# Antibody recognition of 6-carboxy-5,6,7,8-tetrahydropterin synthase

The surface covered by the binder consisted mostly of loops, rich in acidic side chains and bordered by a helix and a short stretch of strand. It belonged to 6-carboxy-5,6,7,8-tetrahydropterin synthase from Bacteroidota, and the binder was an antibody Fv.

Target sequence: MKIYSDFMISITKEFSFETAHRISNHPASCKHIHGHSYRLFVTVSADEIQENDMIIDFKELKQIINEKVIKTFDHALVLKRNDENTKLAQNIDSNIFWMEFEPTVERLLDYIRKQIQNSLAEPVFLKKLKLYETATSFGEWEK

Starting design: VH: QVQLQESGPGLVKPSETLSLTCTVSGFSVSNGNWHWVRQAPGKGLEWLGVISALGKTKYNTPFTSRLTISVDTSKNQFSLKLSSVTAADTAVYYCARSEDMAFRHWGQGTLVTVSS VL: EIVLTQSPDFQSVTPKEKVTITCRASQSVRNRLHWYQQKPDQSPKLLIKHVSELESGIPSRFSGSGSGTDFTLTINSLEAEDAATYYCQQSRTYPRTFGQGTKLEIK

All structures and effects described here were computed, by predicting each complex and assessing its interface, rather than measured. Binder residues are labelled heavy or light, and all others belong to the target. Numbering is sequential along each chain. Each mutant was built on, and compared with, the best design so far.

## The helix and the loop around E122

The first mutant combined heavy L54->M, heavy D100->Y and light R96->K. Heavy L54 had rested against Q63 and I64 on the helix, while heavy D100 had formed a salt bridge with K143, and light R96 another with E122. The sequence containing these substitutions was predicted to bind more tightly and became the best design so far. The methionine and lysine preserved the old contacts, whereas the tyrosine packed against F125 and K143. An aromatic ring may have suited that patch better than a carboxylate, although no single substitution could be credited.

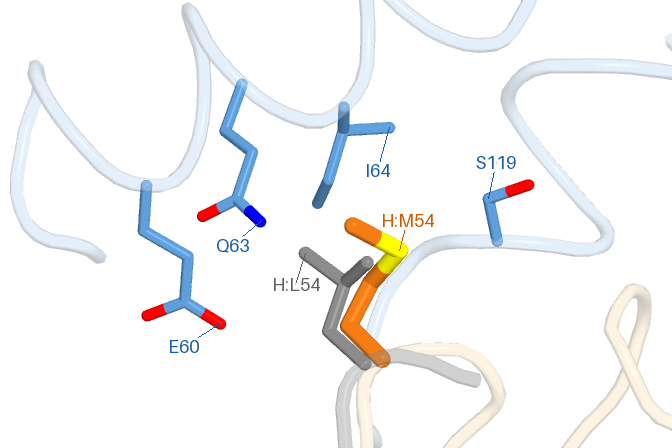
Heavy L54->M, with the old side chain in gray, the new one in orange, and target residues E60, Q63, I64 and S119 in blue. The close-ups each come from a single predicted structure, whose polar contacts are dashed; a bond that most other predictions lack is treated as absent in the text.

Heavy N31->G, heavy K56->T and heavy S98->D came together. The original residues had made, respectively, a hydrogen bond to K68, a salt bridge with E60 and a hydrogen bond to E122. The result was far poorer predicted binding, and the mutant was discarded. It could not be placed reliably on the target. Repulsion between the new aspartate and E122 was one plausible cause, and removal of the charge facing E60 another.

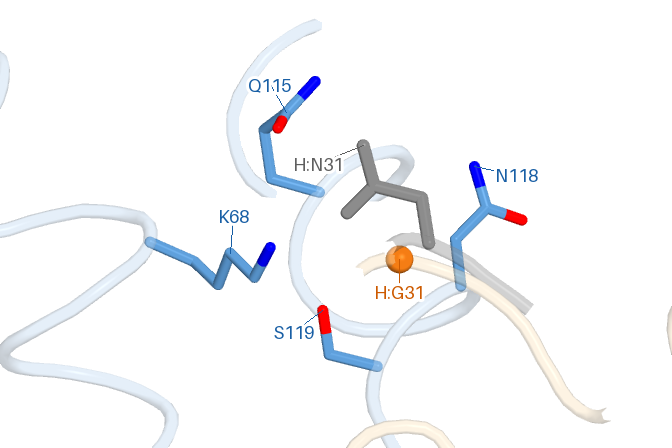
Heavy N31->G, overlaid on the earlier design's pose, with target K68, Q115, N118 and S119.

The next pair was heavy N33->V and heavy R97->L. The asparagine had hydrogen-bonded to the backbone of L120 and E122 and lain against E122, and the arginine had hydrogen-bonded to N118. Modelled binding worsened sharply, and neither substitution was kept. No trustworthy arrangement of the complex emerged, perhaps because hydrocarbon side chains could not supply those hydrogen bonds.

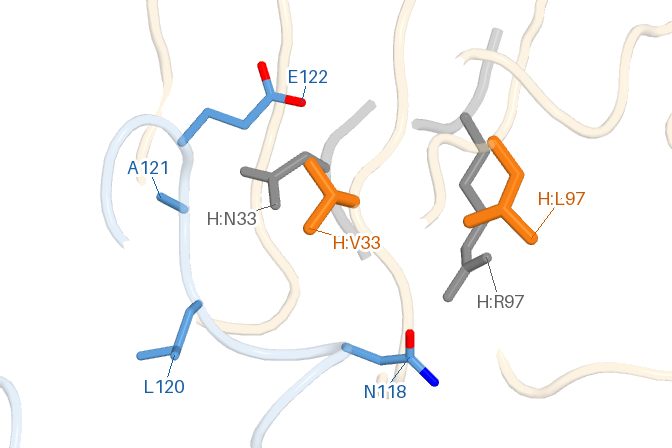
Heavy N33->V and heavy R97->L with target N118, L120, A121 and E122.

Heavy G32->S added a small side chain where the binder's backbone hydrogen-bonded to that of N118. The variant showed neither gain nor loss in predicted binding and was not adopted. The bond survived, presumably because it needed only main-chain atoms and the serine found room.

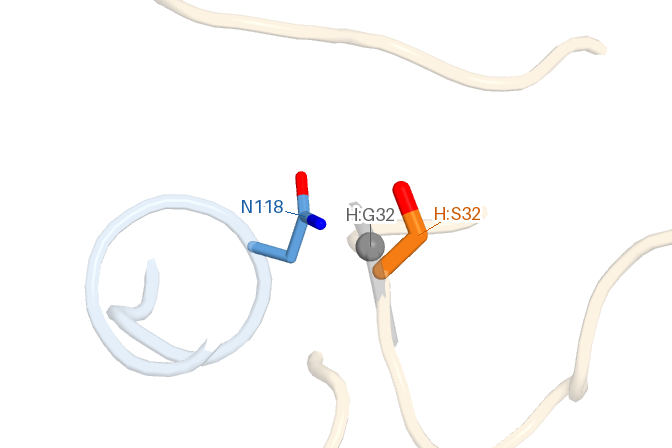
Heavy G32->S beside target N118.

## The acidic patch at D47 and E48, and the rim at N118

Heavy F27->L was paired with light T93->W. The phenylalanine had leaned on N118, while the threonine had no consistent partner on the target. This sequence was predicted to bind more tightly, and both substitutions were carried forward. The leucine made no lasting contact, but the tryptophan packed against Y4 and E48. Light Y94 shifted its hydrogen bond from the backbone of E122 to the side chain and gained packing against P123. Meanwhile, heavy M101 left F125, and light R30 lost its salt bridge with D6. The large indole probably reached surface that threonine could not, though its effect was not isolated.

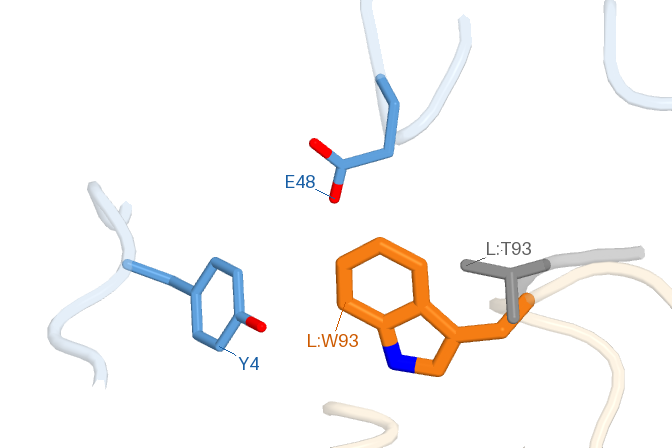
Light T93->W with target Y4 and E48.

Another mutant carried heavy N33->K and light R30->W. Heavy N33 had held the backbone of L120 and E122, and light R30 had formed a salt bridge with D47 and hydrogen bonds to the backbone of S5 and D47. The verdict was much poorer computed binding, so the pair was rejected. The binding geometry was uncertain, but lysine may have been too long for the asparagine's place, and tryptophan offered no charge to the acidic patch.

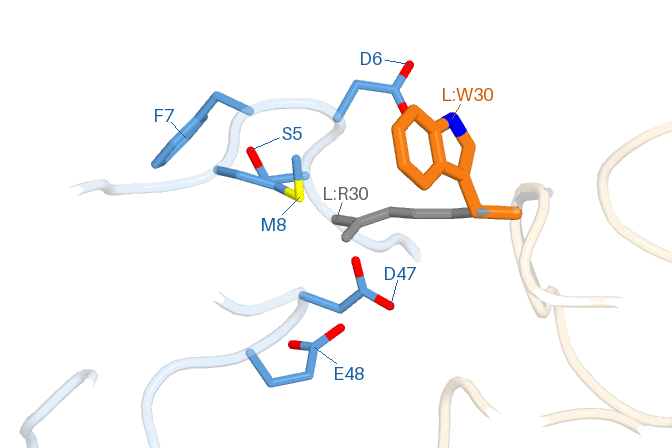
Light R30->W, overlaid on the earlier design's pose, with target S5, D6, F7, M8, D47 and E48.

Heavy N31->M and heavy S98->G replaced side chains that had hydrogen-bonded to K68 and E122, respectively. Predicted binding worsened, and the mutant was set aside. The methionine lay against Q115 and N118, and heavy M101 regained F125, but the glycine only grazed E122. Heavy N33 and light Y94 also lost their hydrogen bonds to that residue, suggesting that the polar network around it had loosened.

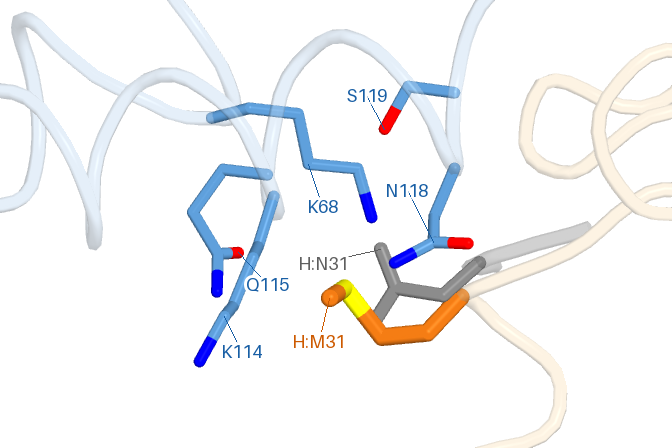
Heavy N31->M with target K68, K114, Q115, N118 and S119.

## The surface beneath CDR-H3 and CDR-L3

Heavy R97->S and heavy S98->M altered neighbouring residues, the first in marginal contact with N118 and the second hydrogen-bonded to E122. This variant was dropped, being predicted to bind far worse. The new serine had no steady partner, and the methionine packed against E122. Heavy H35 gained a hydrogen bond to E122 and light Y94 one to its backbone, but heavy N33 lost its own bond to that backbone. Heavy Y100 also came away from F125, and heavy M101 from E122. The longer side chain may have disturbed the fit of its neighbours.

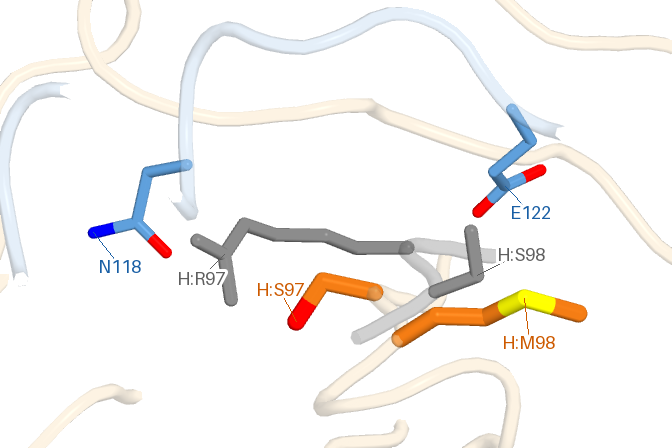
Heavy S98->M and heavy R97->S with target N118 and E122.

Light S91->A removed a hydroxyl from a residue with no regular target contact. The resulting sequence was expected to bind about as tightly as before and was not retained. Alanine merely brushed D47, so neither side chain seemed to contribute much.

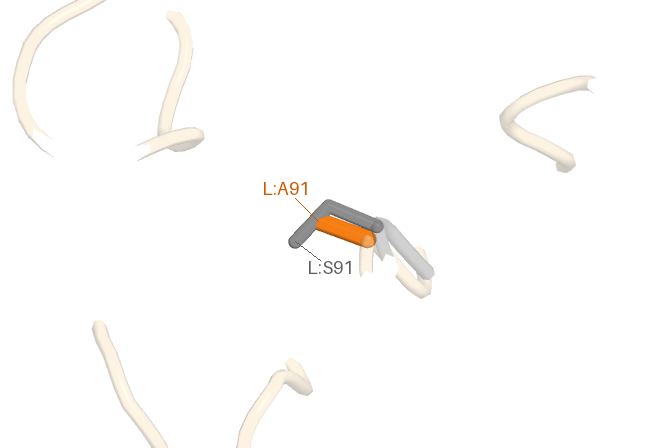
Light S91->A, with no target residue near enough to be drawn.

Heavy Y100->M replaced the ring lying against F125 and K143. The outcome was poorer predicted binding, and tyrosine stayed. Methionine touched Q117 and K143 but missed F125. Heavy M101 took up F125 and light R30 recovered its salt bridge with D6, while light Y94 lost its hydrogen bond to E122. This single substitution suggested that a flat ring served the patch better than a flexible chain.

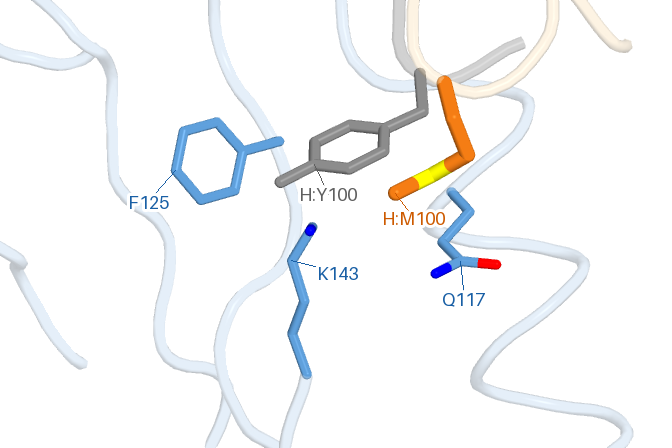
Heavy Y100->M with target Q117, F125 and K143.

## Charged and polar sites across the interface

Heavy H35->W, heavy K56->Q and light K96->A were introduced together. The histidine had scarcely reached E122, heavy K56 had formed a salt bridge with E60 and touched A121, and light K96 had paired with the charge of E122. In the model, binding deteriorated greatly, and all three were discarded. Tryptophan still hardly met E122, glutamine hydrogen-bonded to E60, and alanine lost touch with the target. Light Y94 also lost its bond to E122. New contacts from heavy N31 to N118, and from heavy Y100 to Q117 and E122, apparently could not offset the missing salt bridges or the added bulk.

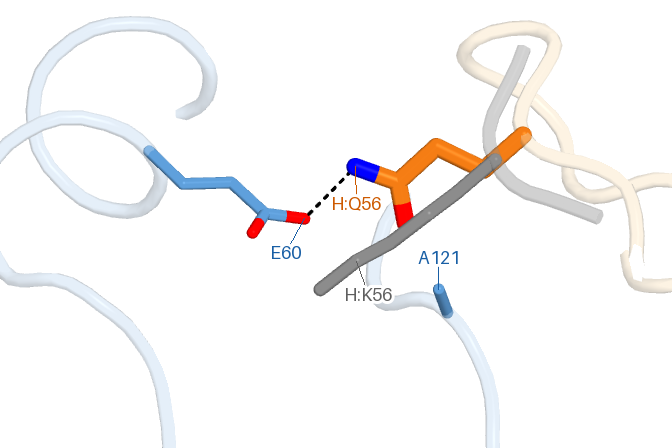
Heavy K56->Q with target E60 and A121.

Heavy S98->H and light R32->E changed a hydrogen-bond partner of E122 and a salt-bridge partner of D47. The variant was abandoned, with far weaker predicted binding. No dependable binding geometry was found. Glutamate probably repelled D47, and histidine may have crowded E122.

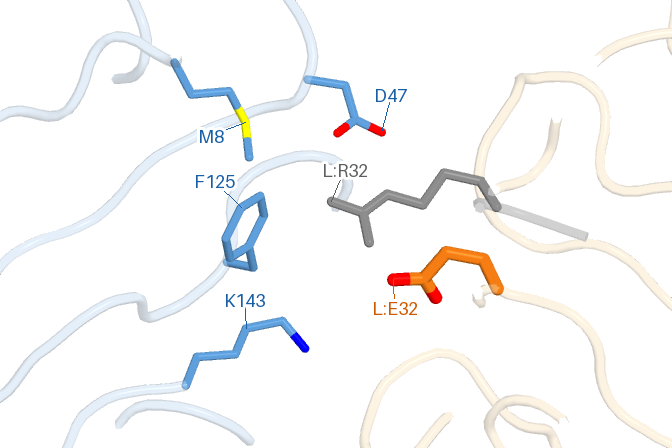
Light R32->E with target M8, D47, F125 and K143.

Heavy N31->S shortened the side chain that hydrogen-bonded to K68. The sequence containing it bound with essentially unchanged tightness in the prediction, and asparagine was retained. Serine bonded to N118 instead, and heavy M101 regained F125. The side-chain bond to K68 therefore appeared replaceable.

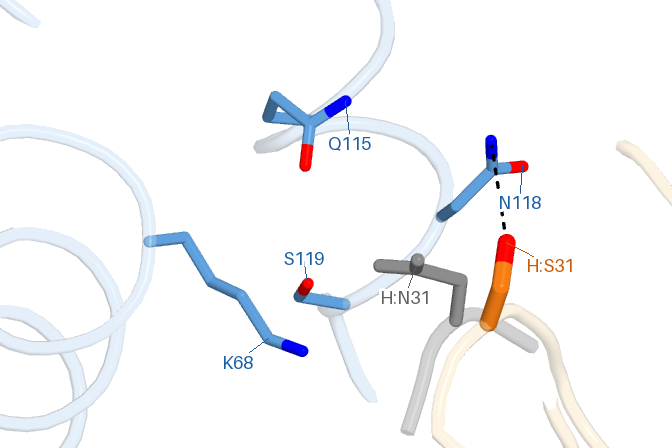
Heavy N31->S with target K68, Q115, N118 and S119.

Heavy F103->E put an acid in place of a ring that had made no persistent target contact. The result was improved predicted binding, and this became the best design so far. The glutamate sat close to E122, where like charges would ordinarily repel, so the contacts did not explain the gain.

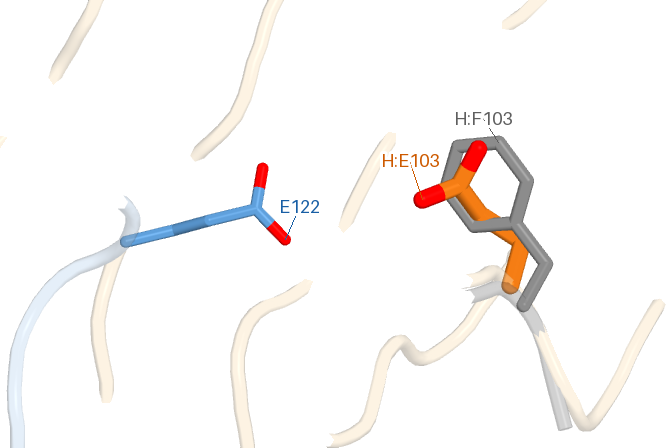
Heavy F103->E near target E122.

## The interface as a whole

The overall best design carried F27->L, L54->M, D100->Y and F103->E in the heavy chain, with T93->W and R96->K in the light chain. It was predicted to bind far better than the starting design, and its interface was modelled with confidence.

Final design: VH: QVQLQESGPGLVKPSETLSLTCTVSGLSVSNGNWHWVRQAPGKGLEWLGVISAMGKTKYNTPFTSRLTISVDTSKNQFSLKLSSVTAADTAVYYCARSEYMAERHWGQGTLVTVSS VL: EIVLTQSPDFQSVTPKEKVTITCRASQSVRNRLHWYQQKPDQSPKLLIKHVSELESGIPSRFSGSGSGTDFTLTINSLEAEDAATYYCQQSRWYPKTFGQGTKLEIK

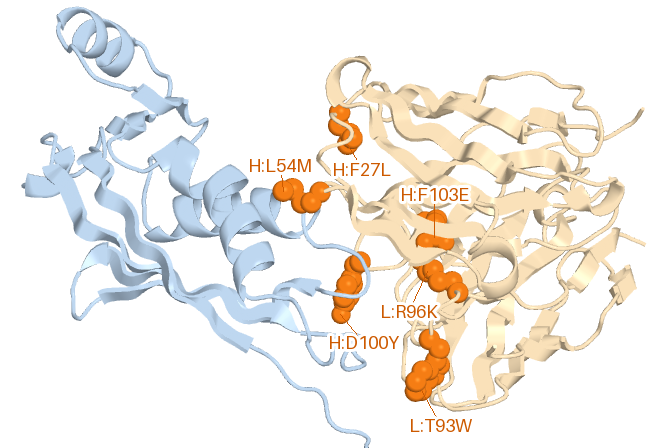
The whole final complex, with the target in pale blue, the binder in pale orange and side chains that differ from the start as orange spheres.

The predictions favored a close polar fit around E122. Heavy N33 held the target's backbone, the hydroxyls of heavy S98 and light Y94 met the carboxylate, and light K96 supplied the opposite charge. They also favored positive side chains facing the other acids: heavy K56 at E60, and light R30, light R32 and light R92 across D6, D47 and E48. Packing came from aromatic rings at heavy Y100 and light W93 and from heavy M54 and heavy M101, although only the tyrosine was supported by a single substitution.

Serine at heavy 31 or 32 and alanine at light 91 were tolerated without benefit, while glutamate at heavy 103 was favored for reasons that remained unclear. The predictions argued against replacing heavy N33 or heavy S98, and against removing or reversing the positive charges facing the target's acids, with the caution that each of those changes was tested only alongside others.